# Substitutions in a minibinder against a DUF58 domain-containing protein

The surface covered by the binder, on a DUF58 domain-containing protein from Myxococcota, was made of helices and loops in which aromatic and aliphatic side chains lay among many acidic ones. The binder, a 79-residue helical protein, met it mainly through its second and third helices.

Target sequence: MLVDRSNLSRFASLRLATPGAATALQQGDRRSPFRGRGVEFADYRPYDPGDDVRLVDWNVYLRLGLAVVRQFNEERSLAMKVCVDVSESMAFGEPRKADHAAQLAAALSLISLTHRDPVGLCFYGGERQLAQTKASNLDGLAEILHVIDRVEPGGHGDPYAQIVRQLGQGRADRIVLITDLLLEDEPRDALLRLIAASSRYPVVLHVLSEDELEPDFSDVAKIVDAETGEGFVIRDDSTAQRDYQSGLDTWLSGVEQRCRGLGIRYVPAFTRVEVPDLLNNEMRRAHIVEHAFGGA

Starting binder sequence: MDVEELEKMLERLMDIAKDSFDDDDDDFEYLMEFLENLQEALENQRGMSPKSRRKFLVLAKIILIFFEDSFEKRRRRRR

Modelled complex:
Amino acid sequence: MLVDRSNLSRFASLRLATPGAATALQQGDRRSPFRGRGVEFADYRPYDPGDDVRLVDWNVYLRLGLAVVRQFNEERSLAMKVCVDVSESMAFGEPRKADHAAQLAAALSLISLTHRDPVGLCFYGGERQLAQTKASNLDGLAEILHVIDRVEPGGHGDPYAQIVRQLGQGRADRIVLITDLLLEDEPRDALLRLIAASSRYPVVLHVLSEDELEPDFSDVAKIVDAETGEGFVIRDDSTAQRDYQSGLDTWLSGVEQRCRGLGIRYVPAFTRVEVPDLLNNEMRRAHIVEHAFGGA
Amino acid sequence: MDVEELEKMLERLMDIAKDSFDDDDDDFEYLMEFLENLQEALENQRGMSPKSRRKFLVLAKIILIFFEDSFEKRRRRRR
């Protein structure tokens, strides 16, 4: 799959949205009481009797006269799993839905690894089950990009079964599913329920091409008419086009409503919108990404 | 694309539509004619160029998914 690497550095000013960040800002909460005192930014708490005195930050004590114990903010290091659909339908479109999905996966991986949040990259829906590729910092980004370059869309692998195998033991804090969701109702719902049950922060990036969003039905109608030798009656009022657009709108609304009902963040990540614009607009509005504070 | 799977989906949807709509509904009649023409084109897809076949099969699948979703919602409201 093709990834435009020339623009990846543009995303270094973004970070993955922290759950509850808007609530913390509204409450006036501070991440560290010592921010702005020339100390490394880490969570601290006052030393309590019964704490191990070896855990006291003695540099803070000597510089500021404060007896404090260093705490790690474990919720800041959230593992993300990016699951890319590589079924045959993902090869469709100009640009291909698969290349758009790969660009999204690469951008999300860079954003996560820039902030030392672990990322697992997996592919599903293909002919073969592929091993997950993991990284925990920017040193691993080159391997992620290399794996993306070598994977191509194709096959009819069972999405549910392949995702279950990728989930393994342990839960990802975030699951980002990048897919066209071109599944029958029951399999699609089962997949959505699976990712909702398997992570705290499930996300669906719904990828459709221009030809799927606004198809030229005259080409399809001409193909059908030419193949039968009989008149395929298309009214001048474009009844088939109207019914398609109505069905599409209903389906998109239904998918979004079902995702919302499952606590899944749904983003229309259509190929007509370039990945930088999706990140800065649609994905920011859905609280998937945010601008980094103070120079991250 | 599995053409056999698409043929089965199409047959199922046509049967549901025949059971669910009045014969004198103009939109229903037009839709059924469209689905019947889609079925015939699917049976004859081997005569298409490889590029046209791929586009046709993808759009056919998308249409059938939309109709499946629409018919399920319509049946649930009638219950």

All structures and effects described here were computed, and binding was never measured. Each design carried one substitution in the binder and was compared with the template, meaning the best design up to that point.

## 1. F66E

Binder F66, in helix 3, rested against target Y244, G247, L248 and W251. The predicted effect of replacing it with glutamate was negative, and the variant could not be placed reliably on the target. A carboxylate probably suited this nonpolar patch poorly, since it would lose its water without gaining a charged partner.

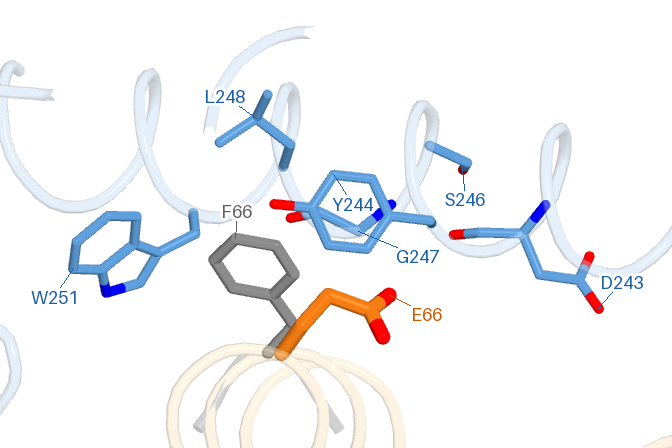
F66E near target Y244, G247, L248 and W251, laid onto the template's pose, with the old side chain gray, the new one orange and target residues blue. These views use one predicted model apiece and draw its polar contacts as dashes; the text follows the consensus of the predictions, so the two can differ.

## 2. D69N

Binder D69 formed a salt bridge with target R188, touched W251 and lay near the like charge of D185. With asparagine there, the modelled interaction was essentially unchanged. N69 contacted target G247 instead. Losing an attraction and a repulsion together may have left little net difference.

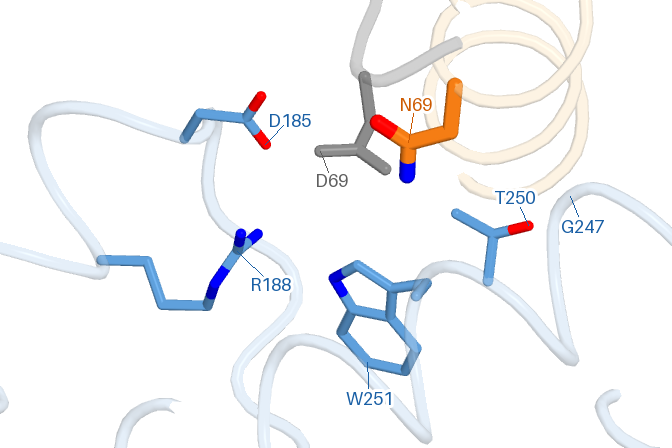
D69N with target D185, R188, G247, T250 and W251.

## 3. F34L

In helix 2, binder F34 lay against target F232. The leucine variant came out level with the template in the prediction. L34 kept the same partner, which suggested that this contact did not require an aromatic ring.

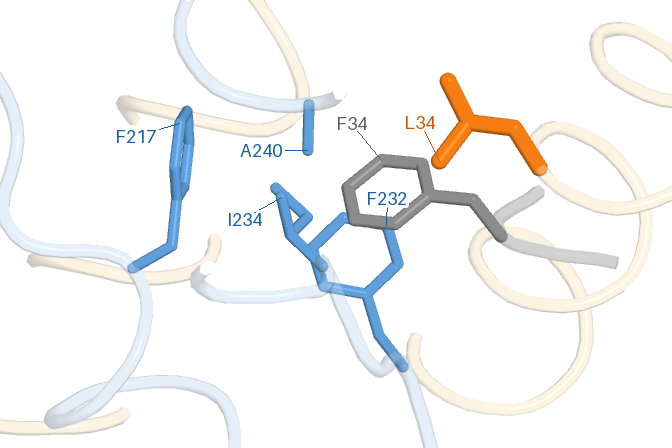
F34L with target F217, F232, I234 and A240.

## 4. I65K

Lysine replaced binder I65, which touched target L182, L183 and W251. The predicted effect was neutral. K65 still reached target L182 and W251, although it came near the positive charge of R188. Its long hydrocarbon stem could plausibly stand in for isoleucine.

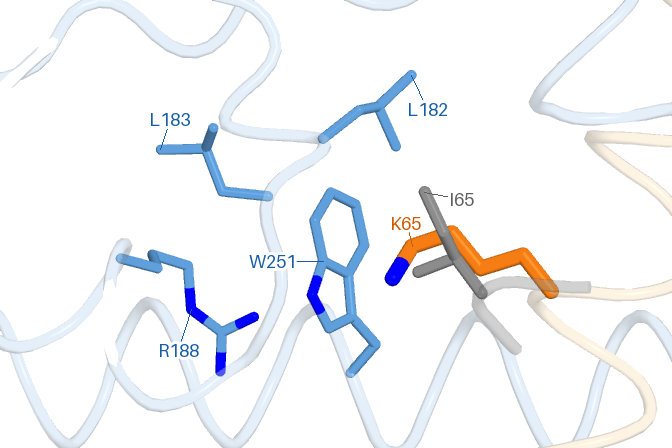
I65K with target L182, L183, R188 and W251.

## 5. D27E

Binder D27, in helix 2, had no consistent partner on the target. Lengthening it to glutamate made no appreciable difference to the prediction. E27 approached target D243, a like charge, and found no favorable contact.

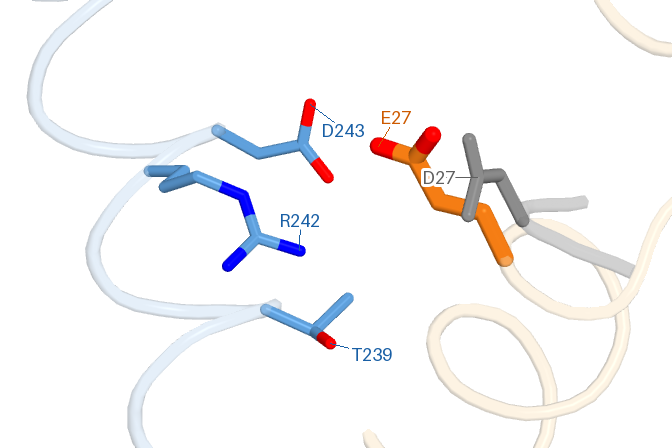
D27E with target T239, R242 and D243.

## 6. F56D

Binder F56, in helix 3, leaned on target V224. The aspartate variant came out behind in the prediction, and its position on the target was uncertain. A short, charged side chain was presumably a poor replacement for a large nonpolar one beside a valine.

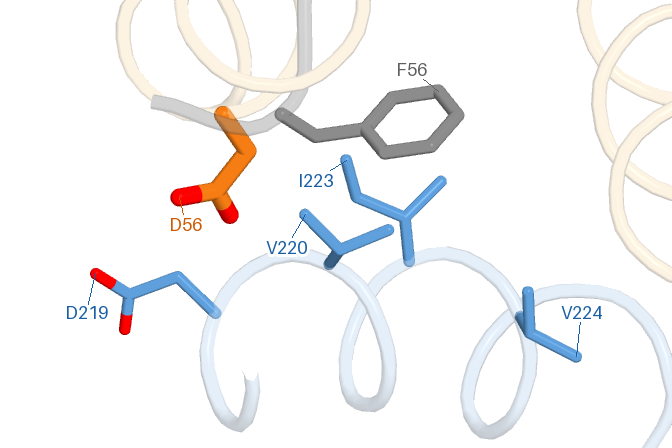
F56D with target D219, V220, I223 and V224.

## 7. M48R

Binder M48 sat in the loop between helices 2 and 3, touching target I223 and E227. Arginine left the modelled interaction about as strong as before. R48 formed a salt bridge with target E227 but no longer touched I223, so the gain and loss may have cancelled.

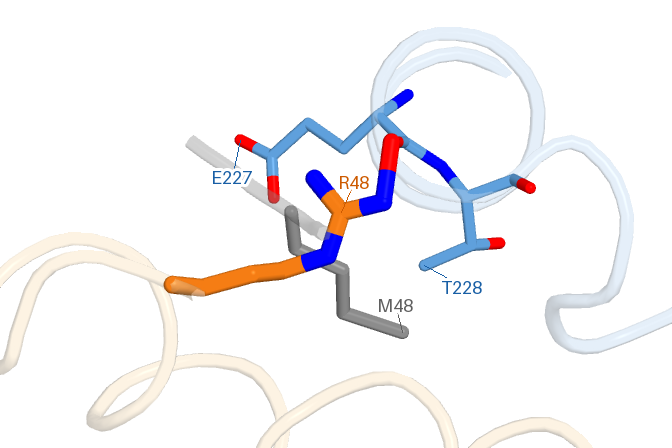
M48R with target E227 and T228, the old binder laid onto the new pose.

## 8. F66Y

Tyrosine added a hydroxyl to the binder ring that contacted target Y244, G247, L248 and W251. The modelled interaction got weaker, and no dependable arrangement of the complex emerged. The site may have lacked room for the hydroxyl or a partner for it, since an aromatic ring alone was not enough.

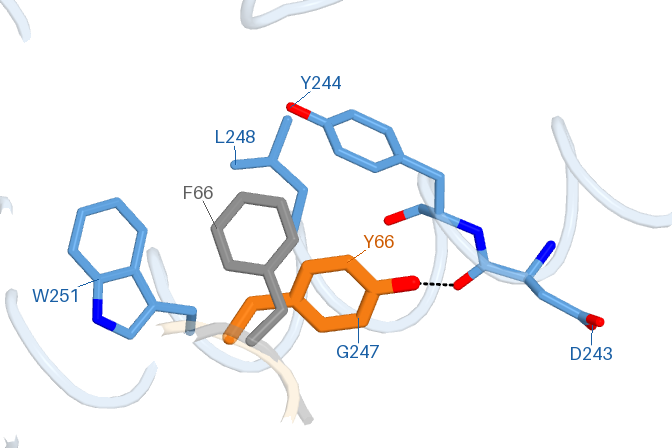
F66Y with target D243, Y244, G247, L248 and W251.

## 9. F56I

Isoleucine replaced binder F56, the neighbor of target V224. The predicted effect was negative, and the binder's placement again became uncertain. With both aspartate and isoleucine falling short, the size or shape of phenylalanine seemed to matter beyond its nonpolar character.

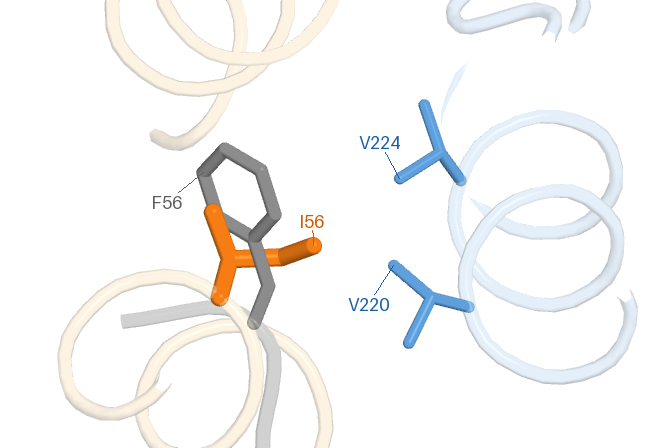
F56I with target V220 and V224.

## 10. E72Y

Binder E72, toward the end of helix 3, only grazed target D185. The tyrosine variant finished roughly even with the template in the prediction. Y72 made no lasting contact, probably because the position lay at the fringe of the interface.

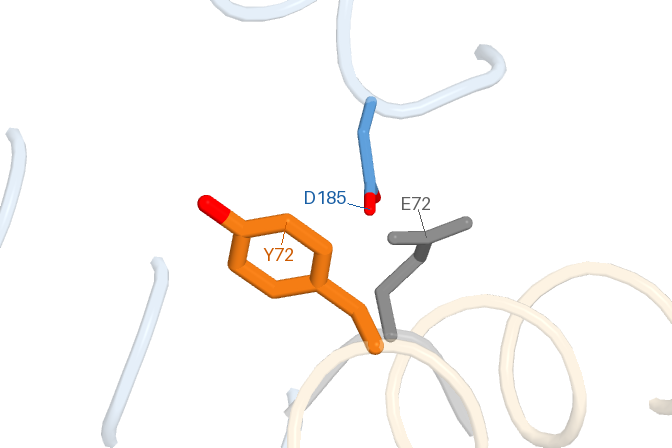
E72Y with target D185.

## 11. N44L

Binder N44, in helix 2, did not regularly touch the target. Changing it to leucine had no clear predicted effect. L44 did reach target T228 and E230, but these polar residues likely offered it little hydrophobic surface to bury.

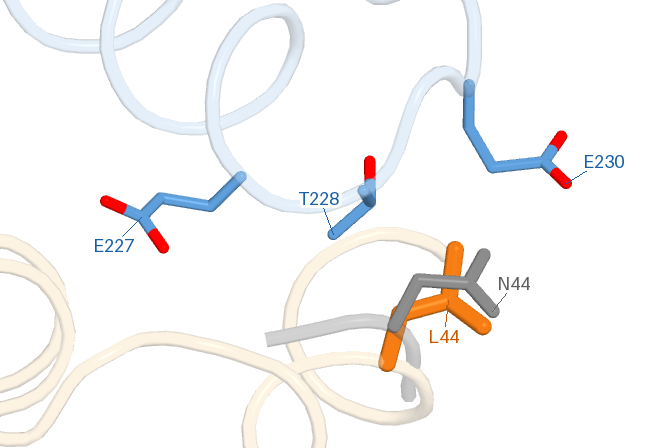
N44L with target E227, T228 and E230.

## 12. D69I

Isoleucine replaced binder D69, which lay between target D185 and R188 and touched W251. This design came out far ahead in the prediction and became the template. I69 nestled against target G247, T250 and W251, extending the nonpolar contact made by binder F66 one helical turn away. Elsewhere, binder D27 and L31 gained contacts with target T239, while binder M9 and R12 left target E184. Because asparagine had removed the charge without benefit, the gain probably came from the hydrophobic side chain.

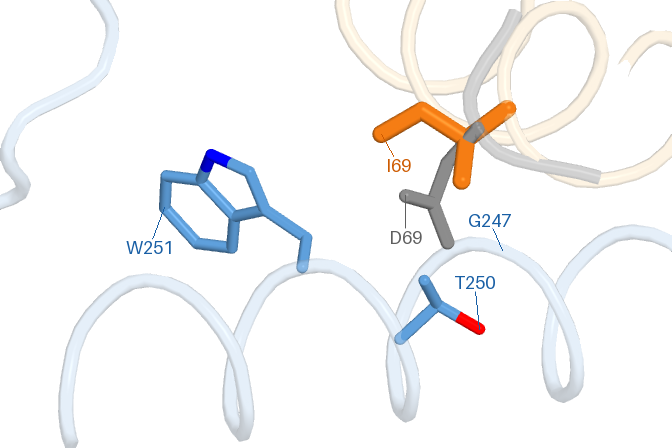
D69I with target G247, T250 and W251, the old binder laid onto the new pose.

## 13. A41K

In the template carrying D69I, binder A41 of helix 2 touched target V224. With lysine, the modelled interaction got stronger, and this design became the template. K41 hydrogen-bonded to the backbone of target D219 and lay along V220. Binder F34 and L38 gained contacts with target A221 and V220, respectively, while binder D26 and Y30 lost theirs with target R235. A long side chain with a nonpolar stem and a hydrogen-bonding tip may have seated helix 2 better.

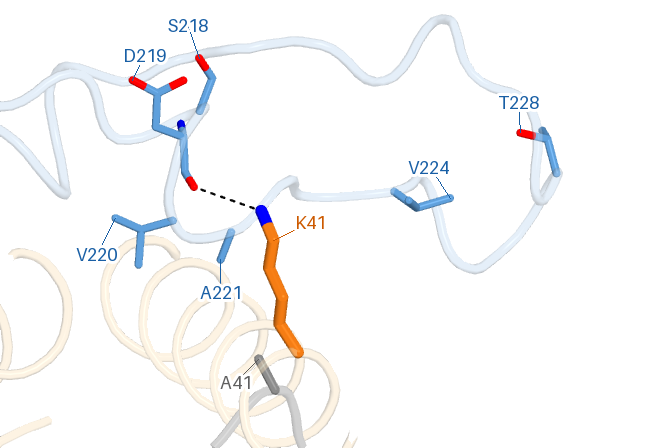
A41K with target S218, D219, V220, A221, V224 and T228.

## 14. F66V

In the template carrying D69I and A41K, binder F66 still contacted target Y244, G247, L248 and W251. Shrinking it to valine had a negative predicted effect. V66 kept the other partners but fell short of target W251. Taken with the glutamate and tyrosine variants, this suggested a site that favored a large, wholly nonpolar side chain.

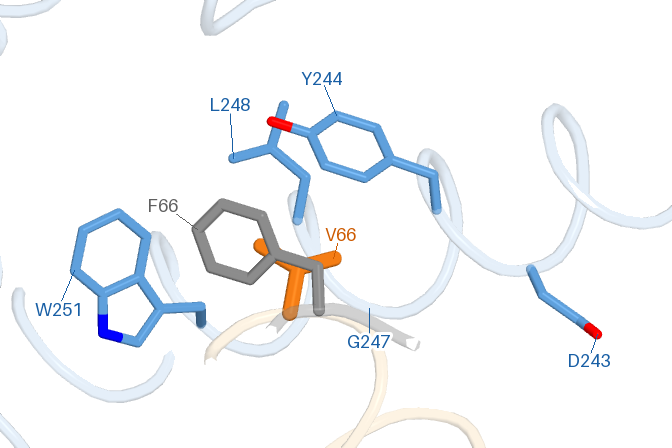
F66V with target D243, Y244, G247, L248 and W251.

## 15. S70V

Binder S70, in helix 3, hydrogen-bonded to both the side chain and the backbone of target D243. Valine made the modelled interaction much weaker. V70 touched target D243 and S246 without those bonds, and the binder shifted on the target. The missing hydroxyl was the likely cause, although the added bulk may have contributed.

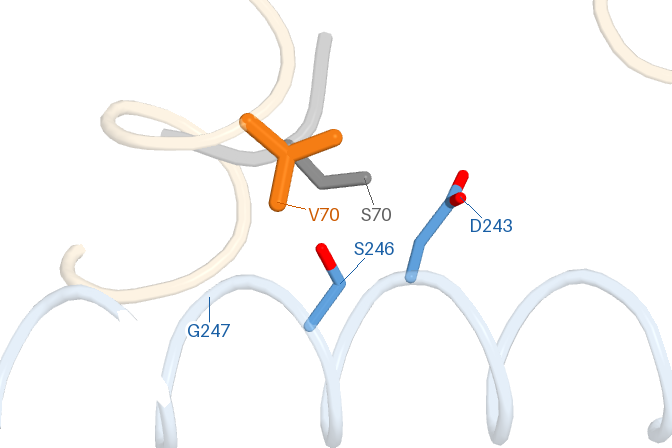
S70V with target D243, S246 and G247.

## 16. I69Q

Glutamine replaced binder I69, which rested on target G247, T250 and W251. The variant fell far behind in the prediction. Q69 retained target G247 and W251 but lost T250, and the binder moved, giving up the hydrogen bond from its K41 to target D219. Aspartate, asparagine and glutamine had now all fared worse than isoleucine, consistent with a preference for nonpolar packing here.

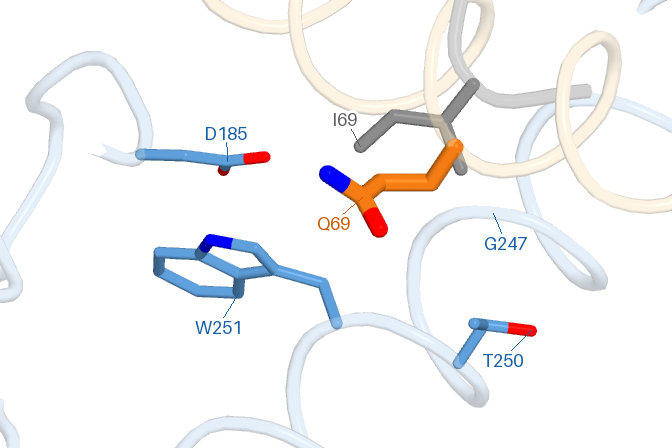
I69Q with target D185, G247, T250 and W251.

## 17. Y30N

Binder Y30, in helix 2, lay across target I223, T239 and A240. The predicted effect of asparagine was strongly negative. N30 merely brushed target D236 and T239, and binder F34, L38 and K41 lost contacts with target residues 219–221. The large ring had probably helped hold the whole helix in place.

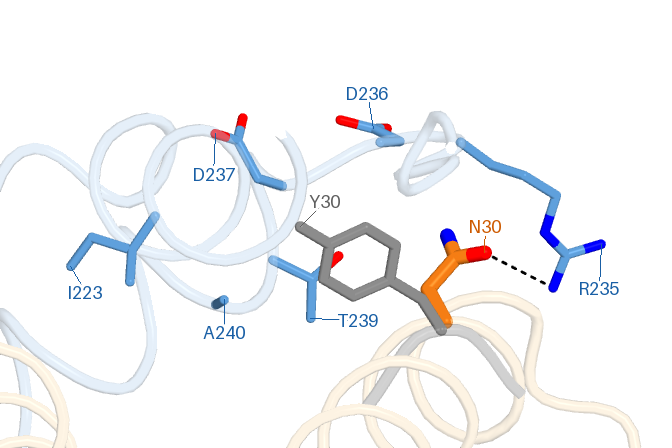
Y30N with target I223, R235, D236, D237, T239 and A240.

## What the predictions favor at this target

The best design was design 13, which carried D69I and A41K. It came out far ahead of the starting binder in the prediction, and its interface was modelled with confidence.

Final binder sequence: MDVEELEKMLERLMDIAKDSFDDDDDDFEYLMEFLENLQEKLENQRGMSPKSRRKFLVLAKIILIFFEISFEKRRRRRR

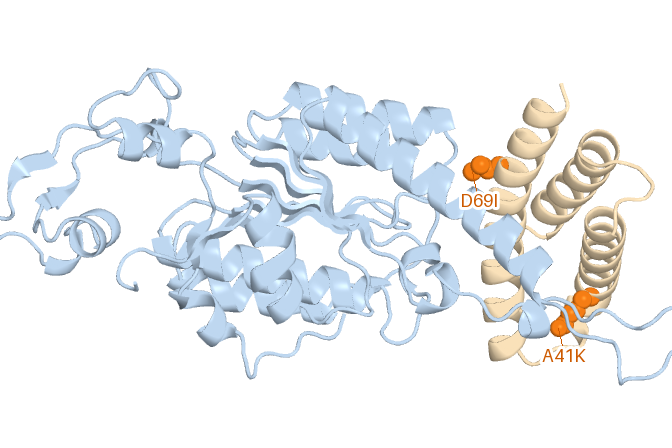
The whole final complex, with the target pale blue, the binder pale orange and the side chains that differ from the start as orange spheres.

The predictions favored a binder whose third helix covered the target helix running from D243 to W251. That meant phenylalanine at binder position 66 against target Y244, G247, L248 and W251, and a hydrophobic residue such as isoleucine at 69 against target T250 and W251. Beside them, a small hydrogen-bond donor such as serine at 70 suited target D243. Phenylalanine was also preferred at binder position 56, which touched target V220 in the final complex. Binder L59, I62, I63 and F67 added nonpolar contacts but were never varied.

On helix 2, the predictions favored a large ring at binder position 30, over target I223, T239 and A240, and lysine at 41, reaching the backbone of target D219. The substitutions tried at binder positions 27, 34, 44, 48, 65 and 72 made little difference on the starting template, even when they added a salt bridge or new packing.

The choices to avoid, according to the predictions, were charged, hydroxylated or small residues at binder position 66, polar residues at 69, smaller replacements at 30 and 56, and a nonpolar residue in place of the serine at 70.